Side-chain changes in a minibinder against a cysteine-rich DPF motif protein

The target was cysteine-rich DPF motif domain-containing protein 1 from Hexacorallia, possibly a single domain of it. The site combined hydrophobic strand residues with loops of mixed polarity and a short stretch of helix. The 68-residue binder met it mainly through its fourth strand, the adjoining loops and its helix. All structures and binding outcomes were computed, and none was measured.

Target sequence: MSETAAEKPMFTCSSCGFECHFEYFGKKPPFSKSVVLLEDAYVIHDPFSPNSGHLTLGGQCCLCSTNICVAQTCSIFYTKRFCISCVEKNTEEFPDEIHKDLQRKDVSRS

Starting binder: MLKKVELKYGRELYVFKEKKGYLLILVDKNGSIADAFLVSDDVDIDKFVEEQVPAYDRFFKRLLKANQ

Predicted starting complex, target first:
Amino acid sequence: MSETAAEKPMFTCSSCGFECHFEYFGKKPPFSKSVVLLEDAYVIHDPFSPNSGHLTLGGQCCLCSTNICVAQTCSIFYTKRFCISCVEKNTEEFPDEIHKDLQRKDVSRS
Amino acid sequence: MLKKVELKYGRELYVFKEKKGYLLILVDKNGSIADAFLVSDDVDIDKFVEEQVPAYDRFFKRLLKANQ
Repeated sequence: MSETAAEKPMFTCSSCGFECHFEYFGKKPPFSKSVVLLEDAYVIHDPFSPNSGHLTLGGQCCLCSTNICVAQTCSIFYTKRFCISCVEKNTEEFPDEIHKDLQRKDVSRS
Repeated sequence: MLKKVELKYGRELYVFKEKKGYLLILVDKNGSIADAFLVSDDVDIDKFVEEQVPAYDRFFKRLLKANQ
């Protein structure tokens, strides 16, 4: 029976291509009842930790609705999740400290 | 701040005590926030974090490889 494989939908990051089957999308993962997320997110549990909370794979960019993972080069969380591209395109809507953080990542010698 | 925990792949986990639970903030080494969520006050937060750290380390190793 392939029923289990059909019930594990795929999360794909639009920025870097990271792929992972996700177990839940929302704010209240059923496998971690002590946790409430601030925004809807794609989550899994860690198969090697029976009692760990959750692992956020990523979410939807609140400006362009693309799925982006939690990688530093793909998104930031600033009250909501934003893809890096939208942060760069909407400079006046984000504090200077956000742009400074992104520019530090662009330093080639680091 | 109740607790700060360094993770293996360039991230840190911050734990703040709130009135009805805990706020956990996952931060990249450059200072940007990667994720934030609430944990209820009916858990042992030290035990929760102790179990969460190795889960994060395994996951962020996967994520780092995908971003290379």

Each variant was made from the running best, initially the starting binder, and compared with it. Changed residues always belong to the binder.

1. Predicted affinity stayed about the same for Asn30 to Gln. This loop residue had hydrogen-bonded to target Gln72 and the backbone of target Asp101. The longer amide lay against target Lys105 instead, with a backbone hydrogen bond to target Arg104. The exchange appeared even, and Asn30 was retained.

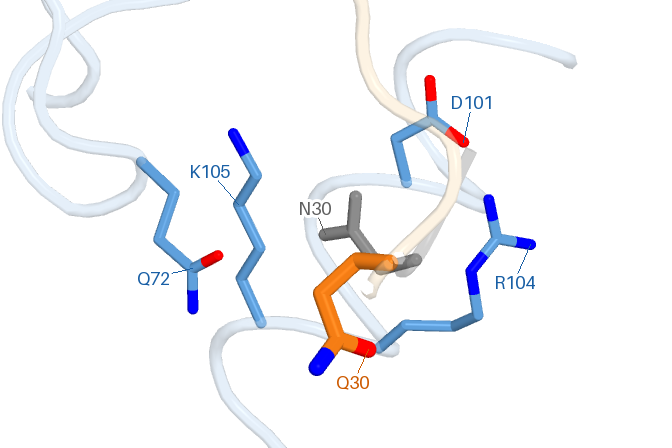
Asn30 to Gln near target Gln72, Asp101, Arg104 and Lys105, with the old side chain gray, the new one orange and the target's residues blue. Only one of the repeated predictions is pictured each time, with dashes for its possible hydrogen bonds; the text counts only contacts that most of the models share.

2. The Glu12 to Thr variant showed improved binding in the prediction and became the running best. Neither side chain at this second-strand position made steady contact with the target, so the contacts did not explain the gain. Threonine generally suits strands and may have steadied the binder's sheet.

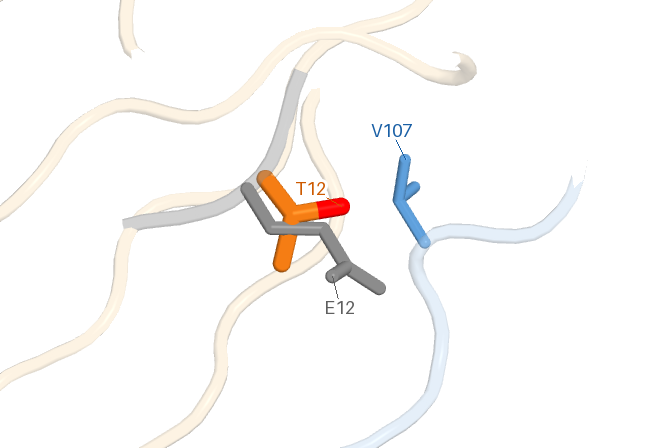
Glu12 to Thr, shown with target Val107.

3. Introducing Tyr14 to Arg and Leu23 to Arg raised predicted binding, and both were carried forward. Position 14, in the second strand, stayed clear of the target, while Arg23, in the third, only grazed target Leu38. Elsewhere, binder Gln52 settled against target Gly53, and binder Phe59 regained a contact with target Val70 lost in variant 2. Any benefit was probably indirect and could not be assigned to either arginine.

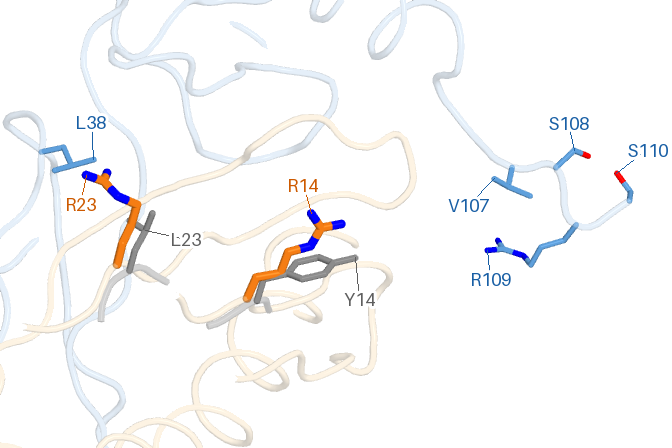
Tyr14 to Arg and Leu23 to Arg, with target Leu38 and Val107 through Ser110.

4. Together, Asp28 to Ala, Ser32 to Thr and Ala34 to Ser gave tighter modelled binding and a new running best. In the loop, Ala28 still rested on target Gln72. Ser32 had lain against target Asp101, and Thr32 also reached target Ile76 and Leu102, plausibly through its added methyl group. Ser34, in the fourth strand, preserved a backbone hydrogen bond to target Arg81. Binder Lys29 and Asn30 gained backbone hydrogen bonds to target Gln72, although the bonds from binder Arg11 to target Val70 and binder Asn30 to target Asp101 disappeared. No change was tested alone.

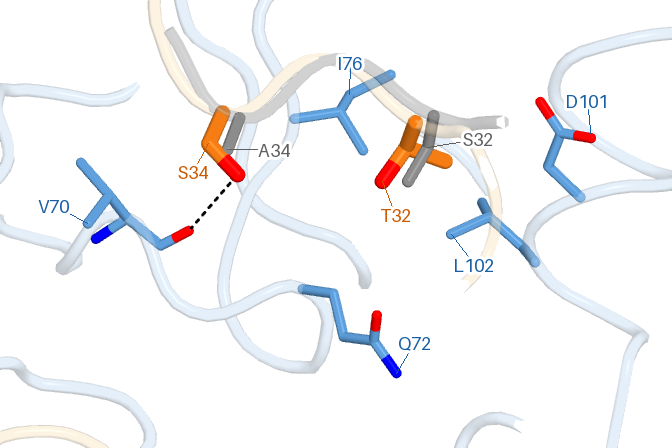
Ser32 to Thr and Ala34 to Ser, with target Val70, Gln72, Ile76, Asp101 and Leu102.

5. Predicted affinity held roughly level with Gly31 to Lys, Phe48 to Thr and Leu63 to Met, which were not adopted. Lys31 lay against target Arg104, which the loop glycine had hardly reached. In the helix, Thr48 gave up the ring's contacts with target Val35 and Gly53. Met63 still covered target Phe18, Cys69 and Val70, but not Ala71. Gains and losses may have cancelled.

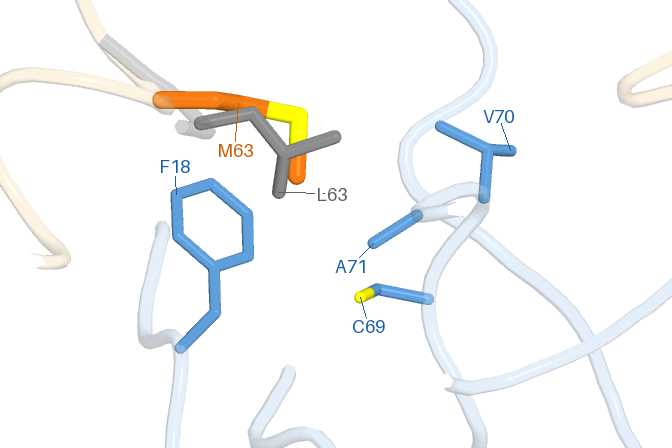
Leu63 to Met, with target Phe18, Cys69, Val70 and Ala71.

6. The Glu51 to Ala variant showed essentially unchanged computed binding and was set aside. Like glutamate, this helix alanine lay against target Asn51, and it added contact with target Ser52 and a backbone hydrogen bond to target Ser49. The negative charge appeared dispensable.

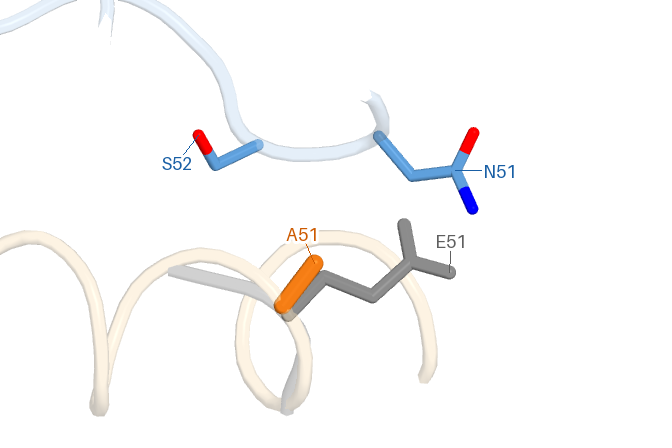
Glu51 to Ala, with target Asn51 and Ser52.

7. Introducing Thr32 to Tyr, Ile33 to His and Ala36 to Phe lowered predicted binding, and the variant was dropped. Tyr32 reached target Ile84 and Ile98 but left Asp101. His33 maintained the backbone pairing with target Phe77 but lost isoleucine's packing against it. Phe36, in the fourth strand, touched target Leu38 as well as Phe77. Binder Asn30 lost its backbone bond to target Arg104. The rings may have crowded a closely fitted segment, or polar histidine may have suited the aromatic surface poorly.

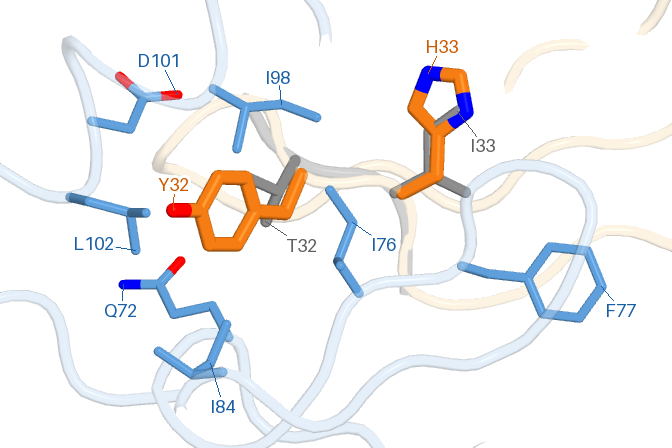
Thr32 to Tyr and Ile33 to His, with target residues including Ile76, Phe77, Ile84, Ile98 and Leu102.

8. Combined, Phe37 to Gly, Tyr56 to Phe and Asn67 to Gln gave far weaker modelled binding and were discarded. The complex could not be placed reliably, so only the former contacts were informative. Phe37, in the fourth strand, had covered target Val35, Leu37 and His54. In the helix, Tyr56 had rested on target Leu55, and Asn67 had touched target Cys16 and hydrogen-bonded to target Thr73. Removing the Phe37 ring was the most drastic change and the likeliest cause.

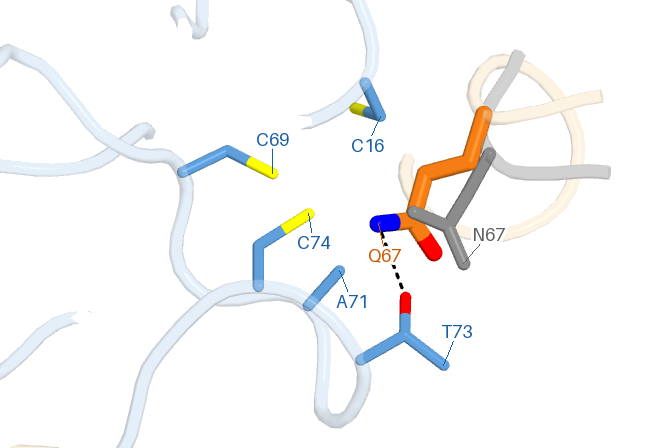
Asn67 to Gln, with target Cys16, Cys69, Ala71, Thr73 and Cys74.

9. Predicted affinity was about the same with Phe59 to Leu and Arg62 to Glu, and neither helix change was kept. Phe59 had spanned target Leu55, Leu57 and Val70, whereas leucine reached only Leu55. Arg62 had lain against target Cys20, and glutamate merely brushed target Phe18. New contacts from binder Ala55 to target Leu55 and binder Arg11 to the backbone of target Val70 may have compensated.

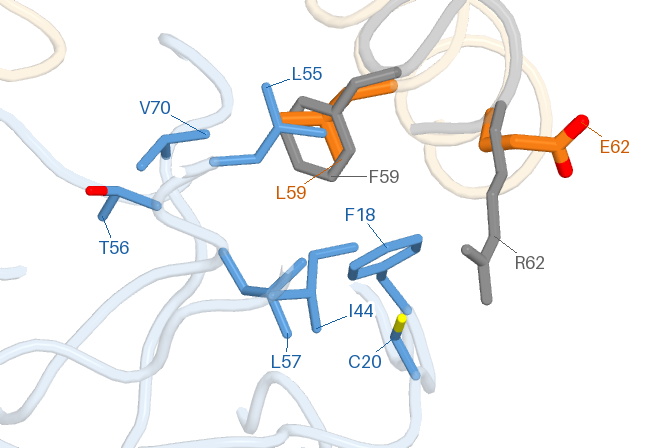
Phe59 to Leu and Arg62 to Glu, with target residues including Phe18, Cys20, Leu55, Leu57 and Val70.

10. The Asn67 to His variant showed little difference in computed binding, so Asn67 stayed. Histidine remained against target Cys16 and added target Ala71, but lost the hydrogen bond to target Thr73. That bond was apparently not essential at the helix end.

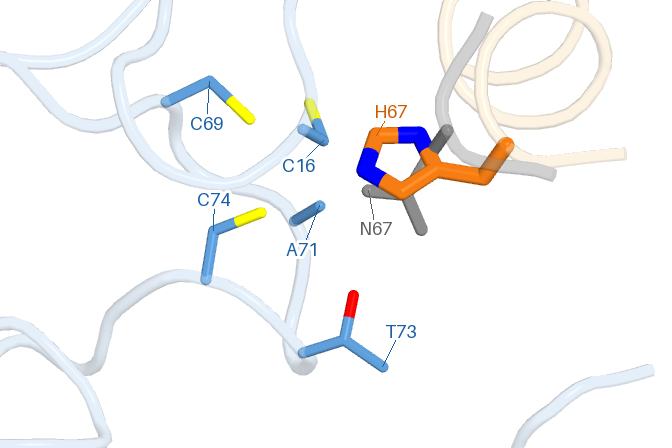
Asn67 to His, with target Cys16, Cys69, Ala71, Thr73 and Cys74.

11. Introducing Gln52 to Asp and Ala55 to Ser in the helix lowered predicted binding, and both were dropped. Gln52 had hydrogen-bonded to the backbone of target Gly53 and His54, whereas the shorter aspartate bonded to target Ser49. Ser55 added a hydrogen bond to target Asp46, but binder Arg58 lost its own to target Ser49. Aspartate cannot ordinarily donate to backbone carbonyls, which may have contributed to the decline.

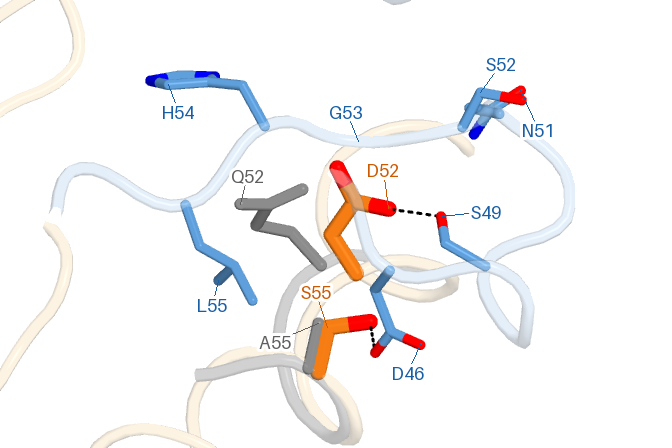
Gln52 to Asp and Ala55 to Ser, with target residues including Asp46, Ser49, Gly53 and His54.

12. Taken together, Phe48 to Ile and Glu51 to Asp were expected to bind about as tightly as the running best, which stood. Ile48 left target Val35 and Gly53 and scarcely reached target Ser34. Asp51 touched target Pro50 and hydrogen-bonded to target Asn51, while binder Gln52 lost its hold on target Gly53. As in variant 5, the ring at binder position 48 seemed replaceable.

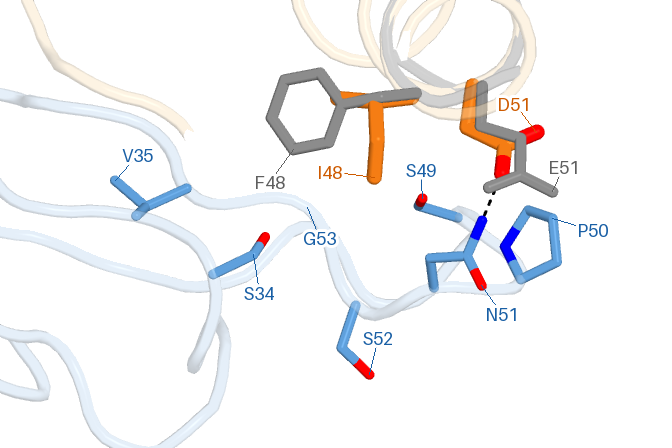
Glu51 to Asp and Phe48 to Ile, with target Ser34, Val35 and Ser49 through Gly53.

13. Predicted affinity fell with Phe37 to Met and Phe59 to Met, and the pair was rejected. Met37 still met target Val35 and His54 but missed Leu37, and Met59 retained only target Leu55. Leucine had been tolerated with the same reduced contact at position 59 in variant 9. Suspicion therefore fell on position 37, where a flexible chain may cover the surface less well than a flat ring.

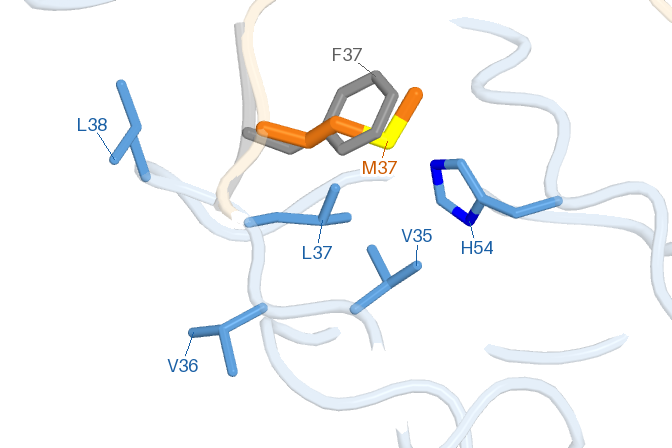
Phe37 to Met, with target Val35 through Leu38 and His54.

14. The variant carrying Asn30 to Tyr, Asp35 to Leu and Ser40 to Tyr showed reduced binding in the model and was not kept. Tyr30 gave up backbone bonds to target Gln72 and Arg104, lying instead along target Arg104, Lys105 and Ser108 and hydrogen-bonding to the last. Leu35, in the fourth strand, still touched target Thr56 but could form neither aspartate's hydrogen bond to it nor the salt bridge to target Arg81. Tyr40, in a loop, remained paired with target Ser34 and added target Val36. The lost polar contacts plausibly outweighed the new packing.

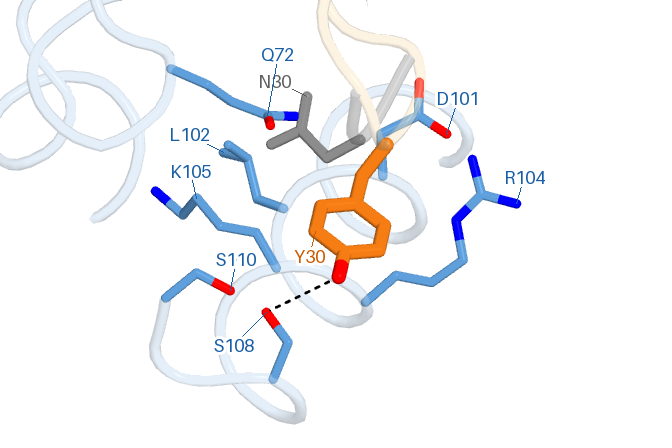
Asn30 to Tyr, with target residues including Gln72, Arg104, Lys105 and Ser108.

15. Introducing Phe37 to Gly and Val43 to Thr sharply lowered predicted binding, and both were discarded. No dependable arrangement of the complex emerged. Val43, in a loop, had only skimmed target Ser34. The glycine shared with variant 8 strongly implicated position 37, probably through lost hydrophobic cover and a more flexible strand, although it was never tested alone.

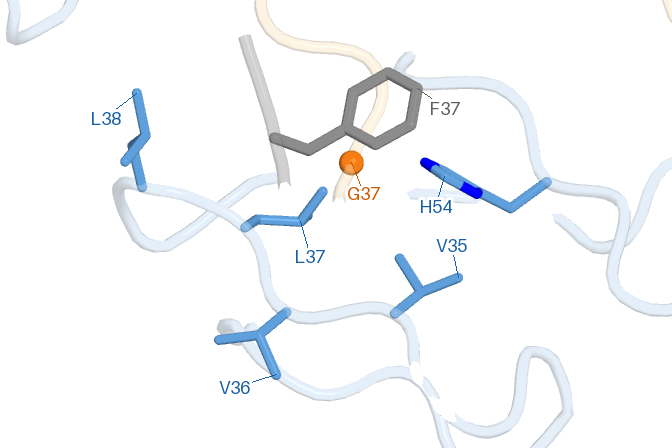
Phe37 to Gly, with target Val35 through Leu38 and His54.

16. Taken alone, Glu51 to Arg was expected to bind about as tightly as the running best and did not replace it. Arginine lay against target Asn51 and also Ser52. Tolerance of this charge reversal, and of alanine, suggested that the polar target loop had little preference here.

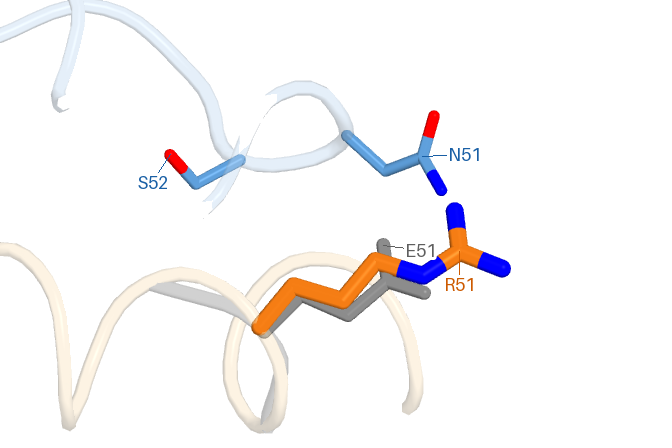
Glu51 to Arg, with target Asn51 and Ser52.

17. Predicted affinity barely moved with Lys29 to Glu and Asp35 to Glu, which were not adopted. Glu29 preserved the loop's backbone bond to target Gln72 and its contact with target Val107. Glu35 lost the salt bridge to target Arg81 but hydrogen-bonded to target His54 and Thr56. Beside variant 14, this suggested that hydrogen bonding at position 35 mattered more than that particular ion pair.

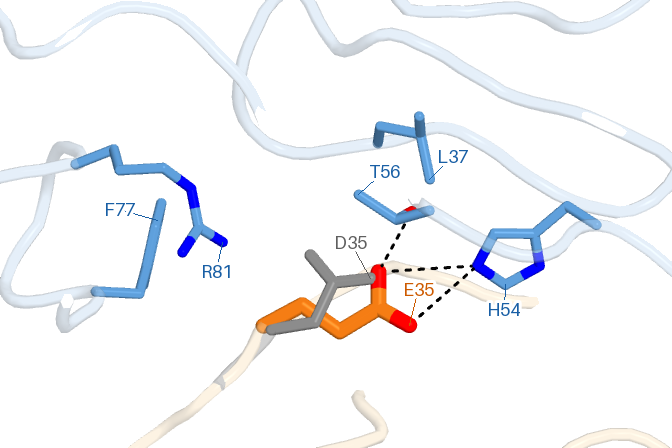
Asp35 to Glu, with target Leu37, His54, Thr56, Phe77 and Arg81.

18. The variant with Leu38 to Val, Phe59 to Pro and Asn67 to Asp showed greatly reduced computed binding and was dropped. Val38, in the fourth strand, stayed paired with the backbone of target Val36 but no longer reached target Leu38. Neither Pro59 nor Asp67 held any steady contact with the target. Proline lacks a backbone amide hydrogen and may have distorted the helix, though its effect was not isolated.

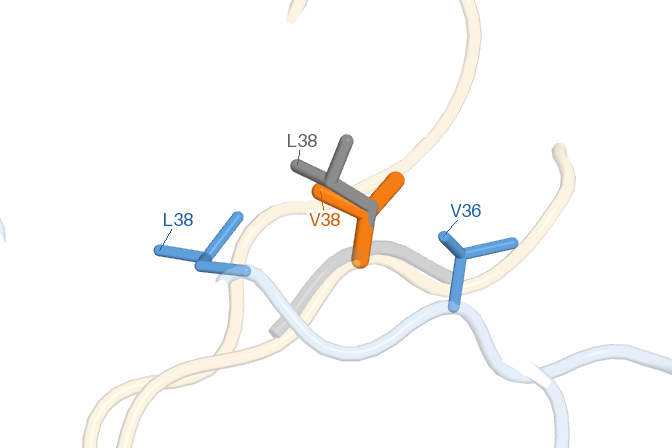
Leu38 to Val, with target Val36 and Leu38.

19. Introducing Ser40 to Ala and Gln52 to Lys left predicted binding about intact, and neither was kept. Ala40 maintained the backbone pairing and contact with target Ser34, so the hydroxyl seemed unnecessary. Lys52 left target Gly53 but hydrogen-bonded to both the backbone and side chain of target His54. Unlike aspartate, it shared glutamine's long reach and ability to donate hydrogen bonds.

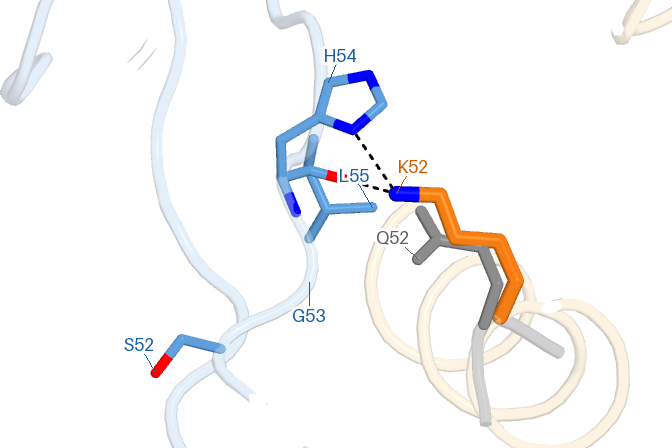
Gln52 to Lys, with target Ser52, Gly53, His54 and Leu55.

The overall best was variant 4, carrying Glu12 to Thr, Tyr14 to Arg, Leu23 to Arg, Asp28 to Ala, Ser32 to Thr and Ala34 to Ser. It was predicted to bind far better than the starting binder, with a confidently modelled interface.

Final binder: MLKKVELKYGRTLRVFKEKKGYRLILVAKNGTISDAFLVSDDVDIDKFVEEQVPAYDRFFKRLLKANQ

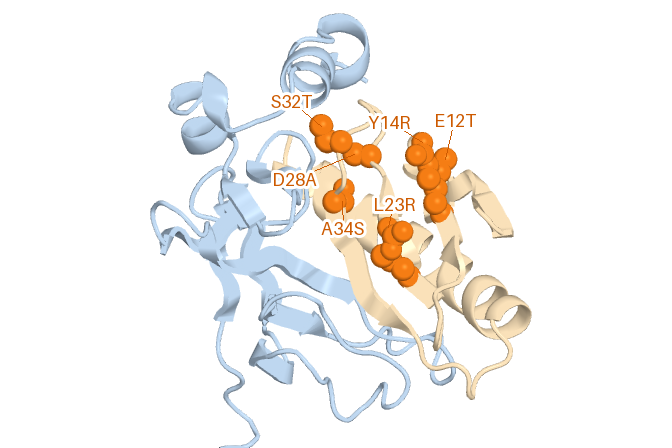
The whole final complex, with the target pale blue, the binder pale orange and side chains that differ from the start as orange spheres.

Against this target, the predictions favored a binder whose fourth strand and flanking loops formed backbone hydrogen bonds with target Ser34, Val36, Gln72, Phe77 and Arg81. The best-supported side-chain preference was phenylalanine at binder position 37, over target Val35, Leu37 and His54. Grouped changes also pointed to compact residues at binder positions 28, 32 and 34, isoleucine at 33 against target Phe77, and a hydrogen-bonding acid at 35 near target Thr56. Threonine at binder position 12 and the arginine pair at 14 and 23 were favored despite little direct contact.

Along the binder helix, the predictions favored a long hydrogen-bond donor at 52 for the backbone of target His54, and hydrophobic residues at 59 and 63 facing target Leu55 and Phe18, respectively. Position 51 accepted small, acidic or basic residues, and position 48 did not appear to need its ring. Glycine at 37 and proline at 59 accompanied the largest predicted losses. Methionine at 37, leucine at 35, aspartate at 52 and added rings across positions 30 to 36 were also disfavored, though each was seen only alongside other changes.